# Replacements in a minibinder against an ImmA/IrrE family metallo-endopeptidase

The target was an ImmA/IrrE family metallo-endopeptidase from Pseudoflavonifractor.

Target sequence: MNKVSFSGICKKYGIRLHSFRAAEKYMKMVNLDPSKSSGYSVYQNNPIILYDDERPIEEIRFTVAHELGHILLGHLNYRQKDGVIPEWAEQEANTFASVLIANEILKQCGKGDFTK

Starting binder sequence: MSRGYLLQDDEKEEVYREVEELLREIIKEIPEDDEESRELKKILRRQLEEFIKGRRERLRRRRRRQ

The two are predicted to dock like this:
Amino acid sequence: MNKVSFSGICKKYGIRLHSFRAAEKYMKMVNLDPSKSSGYSVYQNNPIILYDDERPIEEIRFTVAHELGHILLGHLNYRQKDGVIPEWAEQEANTFASVLIANEILKQCGKGDFTK
Amino acid sequence: MSRGYLLQDDEKEEVYREVEELLREIIKEIPEDDEESRELKKILRRQLEEFIKGRRERLRRRRRRQ
Repeated sequence: MNKVSFSGICKKYGIRLHSFRAAEKYMKMVNLDPSKSSGYSVYQNNPIILYDDERPIEEIRFTVAHELGHILLGHLNYRQKDGVIPEWAEQEANTFASVLIANEILKQCGKGDFTK
Repeated sequence: MSRGYLLQDDEKEEVYREVEELLREIIKEIPEDDEESRELKKILRRQLEEFIKGRRERLRRRRRRQ
């Protein structure tokens, strides 16, 4: 993916990205367990995406795109009200992530500039 | 009491529309000249239909409350 695309979306919507390592004190303060997930999205005054920086880069890309989907599609309201994000919302976040990543790959390949 | 955790309703609906449009474009880019590609397009069309149907159902429920 073009890294401007992920950063540009986050800048447009005021979303901050922090690794688990960089956010360790914050995660303890708000009771987020880094061993239970590869990523989290949370709200305080603005949305924050947290990710496990020890994972392979491709896994990190998918995780961040998935959490971005939750934020943009409004799924965190369900966690706030019900304590859990519903399965249909997890599927929507997966669709969002897949579409975002696939679109970035197609742009990088350029309409057939790369032949095998 | 924070209000900063959500996009406004119209912004959120625009994101759903953008996902639909991008998924349609991805499906269109896949060629139909072999069985694997045709099967992938079928799977992605189903994914798109489920994505659209889910959004429409939630919008319908919301209007009923208002």

All structures and binding effects described here were computed, not measured.

## 1. Val15Ala and Tyr16His

In the binder's first helix, Val15 lay against target Leu72 and Leu73. Tyr16 contacted target Leu73 and hydrogen-bonded to its backbone and to Glu92. Predicted affinity was higher than for the starting design, and the variant became the current lead.

Ala15 only grazed Leu72, while His16 kept the Leu73 contact and Glu92 bond but lost the backbone bond. The binder shifted: its Leu7 exchanged target Tyr13 and Leu72 for Gly74, its Lys12 left Leu73, and its Val19 and Leu22 reached Leu73 and Val4, respectively. The smaller side chains may have let the helix settle better.

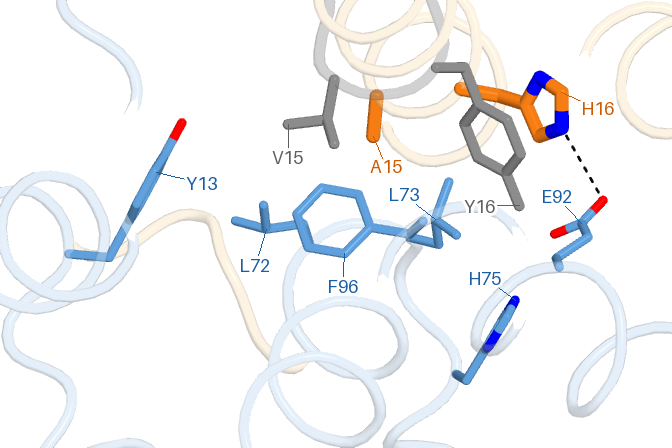
Val15Ala and Tyr16His near target Leu72, Leu73 and Glu92, with old side chains gray, new ones orange and target residues blue. The close-ups each come from a single predicted structure, whose polar contacts are dashed; the text follows the consensus of the predictions, so the two can differ.

## 2. Leu44Phe and Arg58Tyr

In the binder's second helix, Leu44 contacted target Ser98 and Val99, while Arg58 rested against target Trp88 and formed a salt bridge with Glu92. As a result of the replacements, predicted affinity decreased sharply.

The variant could not be placed reliably. Phenylalanine may have crowded the site, and tyrosine could not supply arginine's positive charge.

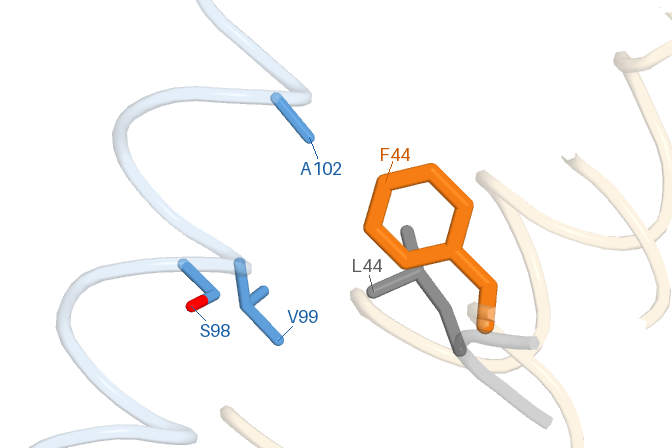
Leu44Phe near target Ser98, Val99 and Ala102.

## 3. Ile26Met and Gln47Leu

Ile26, in the binder's first helix, contacted target Val4, Val99 and Asn103. Gln47, in the second, skimmed target Thr95 and Ser98. The modelled hold on the target became much looser.

No dependable binding geometry emerged. Flexible methionine may have fitted less well than branched isoleucine, or leucine may have been ill-suited to the polar neighbours of position 47.

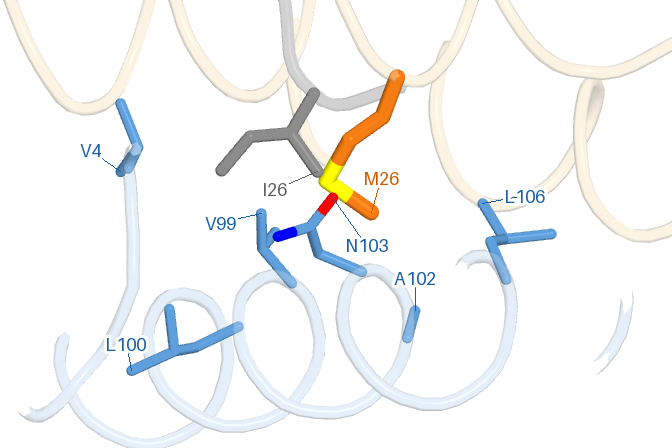
Ile26Met near target Val4, Val99 and Asn103.

## 4. Tyr5Phe and Lys12Gln

Tyr5, in the binder's N-terminal loop, lay against target Tyr43 and Pro47, and first-helix Lys12 touched target Asn77. Where these replacements were made, predicted affinity was roughly preserved, and the current lead was retained.

Phe5 had no persistent contact, but Gln12 hydrogen-bonded to the target's Leu73 backbone. Binder Leu7 also reached Asn77, and Ala15 reached Leu73. Gains and losses may have balanced.

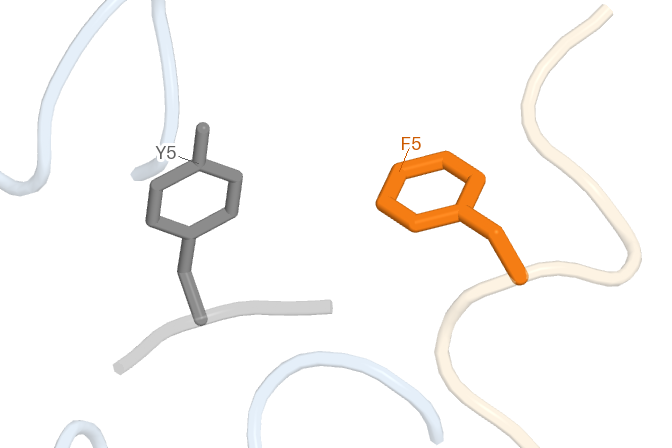
Tyr5Phe, with the old binder superimposed on the new pose and no target residue near enough to draw.

## 5. Leu7Ile and Ile30Ser

Both binder residues lay in loops, Leu7 against target Gly74 and Ile30 against target Leu106. Of the current lead and the variant, the lead was predicted to bind better.

Ile7 lost steady contact, and Ser30 hydrogen-bonded to target Asn103. Binder Lys12 bonded to target Tyr78, and binder Pro31 and Leu40 reached Leu106, but Leu44 left Ser98. The additions apparently did not compensate for losing the original nonpolar contacts.

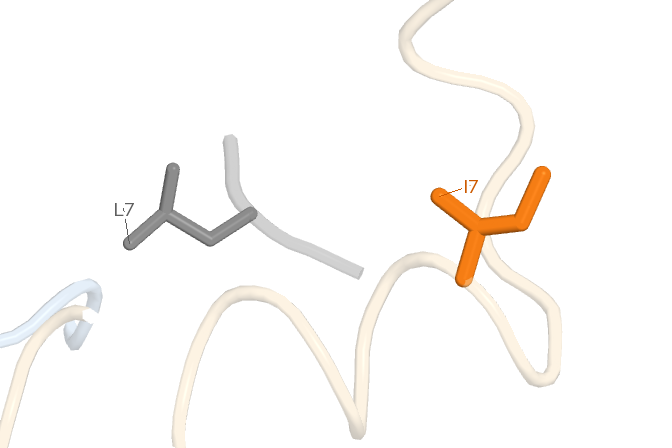
Leu7Ile, with the old binder overlaid on the new pose and no target residue within drawing range.

## 6. Lys12Phe and Leu23Gln

In the binder's first helix, Lys12 touched target Asn77, and Leu23 sat against target Phe96 and Val99. Relative to the current lead, predicted binding was far weaker.

The binder's placement was uncertain. Glutamine probably suited that hydrophobic patch poorly, although the bulky ring at position 12 could also have contributed.

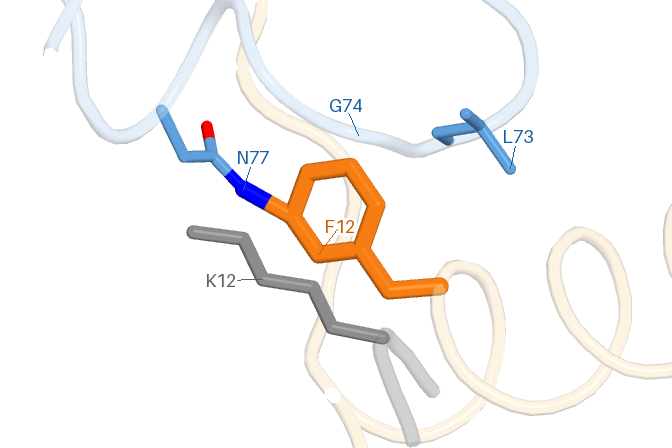
Lys12Phe near target Leu73, Gly74 and Asn77.

## 7. Leu23Tyr and Leu40Glu

Binder Leu23 contacted target Phe96 and Val99, and second-helix Leu40 contacted target Ala102. The variant's predicted affinity was much lower than the current lead's.

No convincing complex was obtained. Tyrosine may have been too large, and glutamate brought a charge to a nonpolar contact. Together with round 6, this suggested that position 23 preferred a medium-sized aliphatic residue.

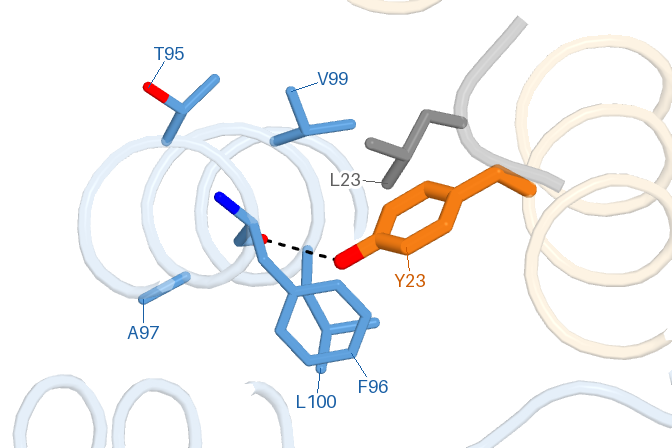
Leu23Tyr near target Thr95, Phe96 and Val99.

## 8. Arg3Glu and Leu48Met

Arg3, in the binder's N-terminal loop, brushed target Tyr13, and second-helix Leu48 brushed target Thr95. With these replacements, computed affinity decreased steeply.

The variant had no trustworthy pose. Such marginal contacts did not explain so large a loss.

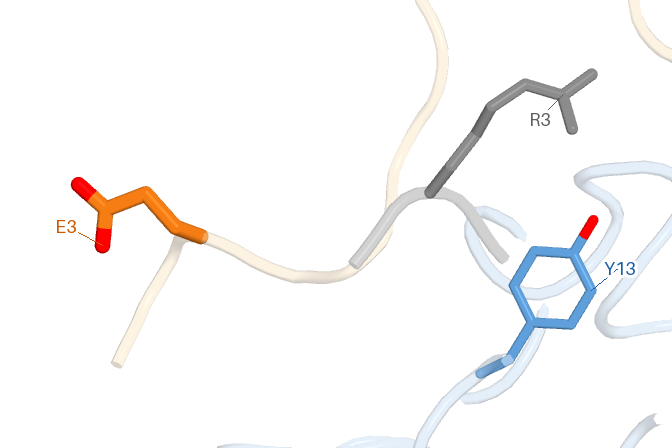
Arg3Glu near target Tyr13, with the variant superimposed on the earlier design's pose.

## 9. Leu40Phe and Leu44Phe

These leucines lay a turn apart in the binder's second helix, Leu40 against target Ala102 and Leu44 against Ser98 and Val99. The predicted hold on the target loosened greatly.

The model could not position the variant with confidence. Both replacements were hydrophobic, so size or shape was the likelier problem, consistent with the Phe44 variant of round 2.

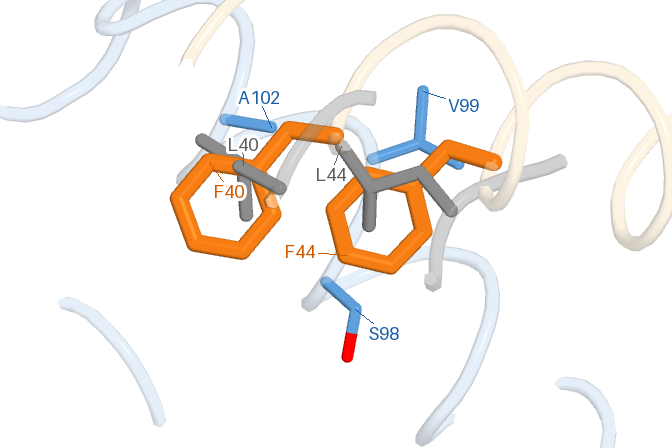
Leu40Phe and Leu44Phe near target Ser98, Val99 and Ala102.

## 10. Gly4Met and Tyr5Trp

In the binder's N-terminal loop, Gly4 had no lasting contact, and Tyr5 touched target Tyr43 and Pro47. Predicted affinity was largely preserved, and the current lead stayed in place.

Met4 grazed Tyr43, while Trp5 kept both contacts and added target Tyr13, Ile71 and Leu72. The broader contact brought no evident benefit, perhaps because this end of the binder was mobile.

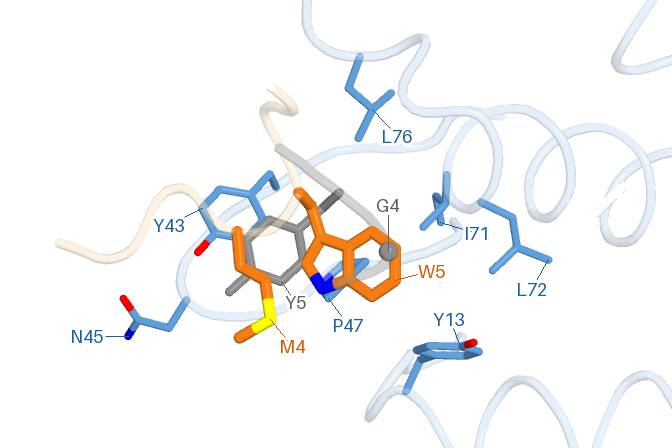
Gly4Met and Tyr5Trp near target Tyr13, Tyr43, Pro47, Ile71 and Leu72.

## 11. Ala15Val and Arg58Leu

Binder Ala15 lightly touched target Leu72, and binder Arg58 engaged target Trp88 and Glu92. Of the two designs, the current lead was by far the better predicted binder.

The variant's binding mode was unresolved. Leucine could not form the Glu92 salt bridge, a plausible cause, but restoring valine may also have disturbed the fit reached in round 1.

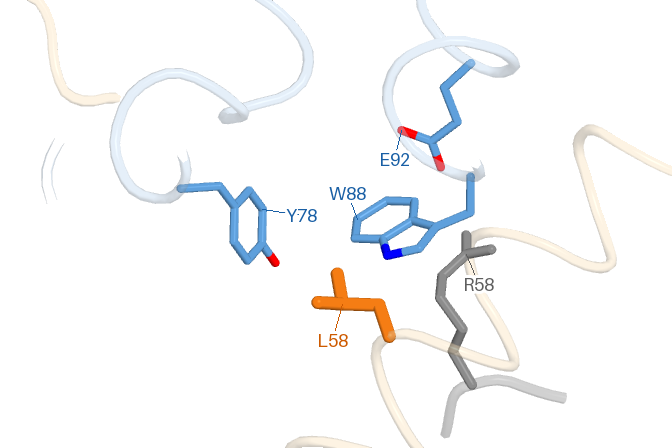
Arg58Leu near target Tyr78, Trp88 and Glu92.

## 12. Tyr5Ser and Arg58Tyr

Binder Tyr5 lay against target Tyr43 and Pro47, and binder Arg58 met target Trp88 and paired with Glu92. Compared with the current lead, modelled binding was weaker.

The pose moved, Ser5 only skimmed Tyr43, and binder Leu44 left target Ser98. Tyr58 kept the Trp88 contact and hydrogen-bonded to target Tyr78, but this probably did not make up for the salt bridge. Its tolerable fit here also added to the suspicion about Phe44 in round 2.

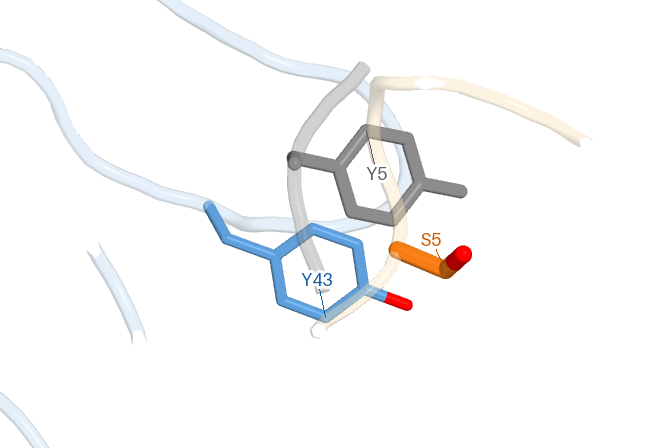
Tyr5Ser near target Tyr43, with the old binder superimposed on the new pose.

## 13. Leu6Tyr and Leu7Asp

In the binder's N-terminal loop, Leu6 contacted target Tyr43, and Leu7 contacted target Gly74. Predicted affinity was far lower than for the current lead.

Neither new residue held a steady contact. The binder shifted, its Tyr5 leaving target Tyr43 and its Leu22 reaching Phe96. Exchanging the leucines for more polar residues may have released the loop from the target.

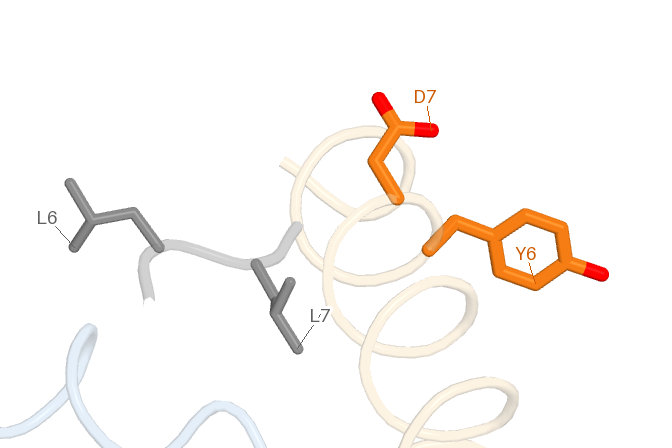
Leu6Tyr and Leu7Asp, with the old binder overlaid on the new pose and no target residue near enough to show.

## 14. Ser2Pro and Tyr5Phe

Ser2, near the binder's N-terminus, had no persistent contact, while Tyr5 touched target Tyr43 and Pro47. After the replacements, predicted affinity held about level, and the current lead was kept.

Pro2 likewise made no steady contact. Phe5 contacted target Tyr13, Tyr43, Pro47 and Ile71, unlike in round 4. Similar outcomes from such different placements suggested that position 5 contributed little.

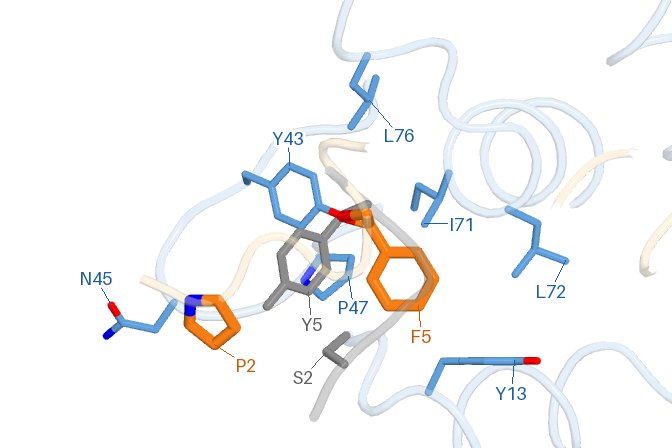
Ser2Pro and Tyr5Phe, with target Tyr13, Tyr43, Pro47 and Ile71.

## 15. Leu7Phe and Ser37Thr

Binder loop residue Leu7 touched target Gly74, and second-helix Ser37 had no steady partner. The predicted hold on the target became tighter, and the variant became the current lead.

Phe7 lay across target Leu72, Leu73 and Gly74 and made a backbone hydrogen bond with Asn77. Thr37 grazed target Leu106, and binder Glu29 reached target Asn2. The ring's wider nonpolar coverage, which neither isoleucine nor aspartate had provided, was the likeliest explanation, although it was not tested alone.

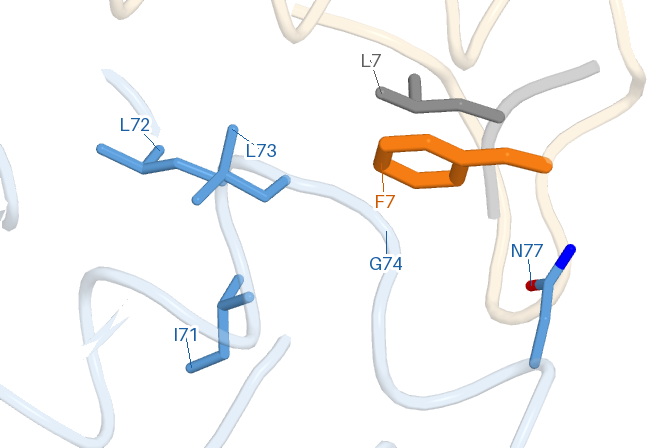
Leu7Phe near target Leu72, Leu73, Gly74 and Asn77.

## 16. Leu6Asp and Glu20Ile

Binder loop residue Leu6 now brushed target Leu76 and Asn77, and first-helix Glu20 had no lasting contact. Where these replacements were made, predicted affinity fell sharply.

Asp6 grazed only Asn77, Ile20 found no steady partner, and binder Glu29 left target Asn2. These small contact changes did not account for the size of the drop.

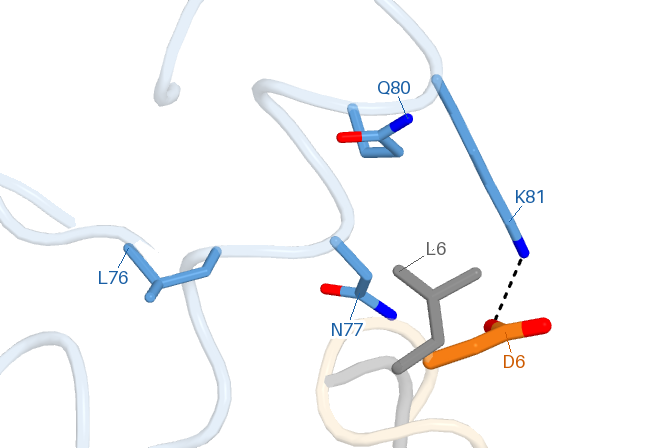
Leu6Asp near target Leu76, Asn77, Gln80 and Lys81.

## 17. Tyr5Pro and Glu18Ala

Binder loop residue Tyr5 now skimmed target Asn77, and first-helix Glu18 skimmed target Tyr13. Neither the variant nor the current lead was clearly the better predicted binder, so the lead was retained.

Pro5 rested against target Tyr43, Ala18 had no steady contact, and binder Glu29 again left target Asn2. All of these contacts appeared peripheral.

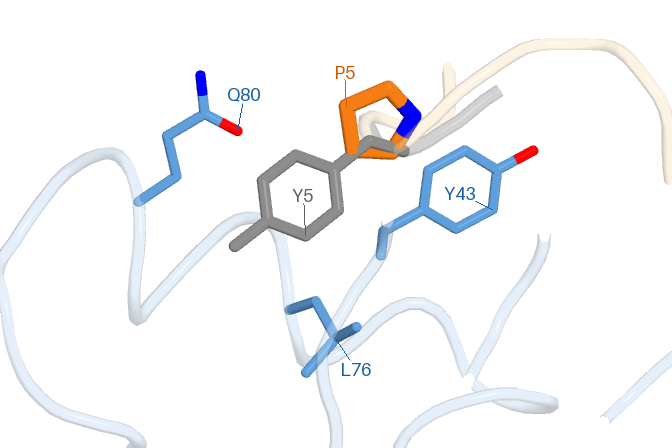
Tyr5Pro near target Tyr43, Leu76 and Gln80.

## Final design

The best design came from round 15 and carried Leu7Phe, Val15Ala, Tyr16His and Ser37Thr. Its interface was modelled with confidence, and it was predicted to bind far better than the starting design.

Final binder sequence: MSRGYLFQDDEKEEAHREVEELLREIIKEIPEDDEETRELKKILRRQLEEFIKGRRERLRRRRRRQ

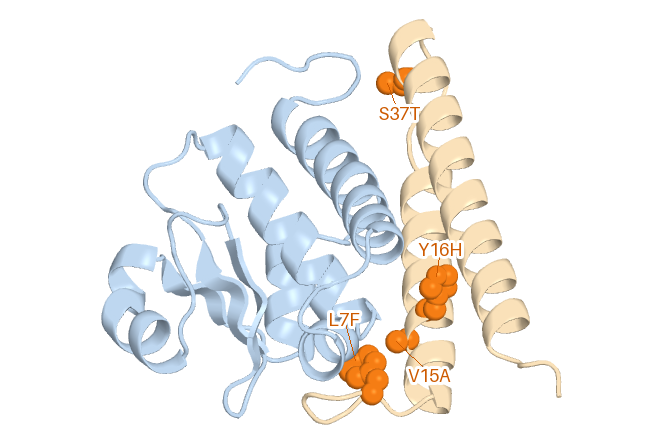
The final complex, with the target pale blue, the binder pale orange and side chains that differ from the start as orange spheres.

## What the predictions favored

Because replacements came in pairs, preferences at single positions remained inferences. The predictions favored an aliphatic core of binder Leu23, Ile26, Leu40 and Leu44 against the target surface around Phe96, Val99 and Ala102. Binder Val19, Leu22, Ile27, Ile30 and Phe51 extended this nonpolar face, although only Ile30 among them was varied.

At the target's Leu72 to Gly74 stretch, they favored an aromatic ring at binder position 7, with small Ala15 and His16 nearby. Target Glu92 was best served by a hydrogen bond from His16 and a salt bridge from Arg58, which also lay against Trp88. Position 5 tolerated several side chains without predicted gain.

The changes to avoid were aromatic or polar residues in the aliphatic core, loss of the positive charge at position 58, and isoleucine or aspartate at position 7. Both variants that replaced Leu6 also had much weaker predicted binding, so that leucine was best retained.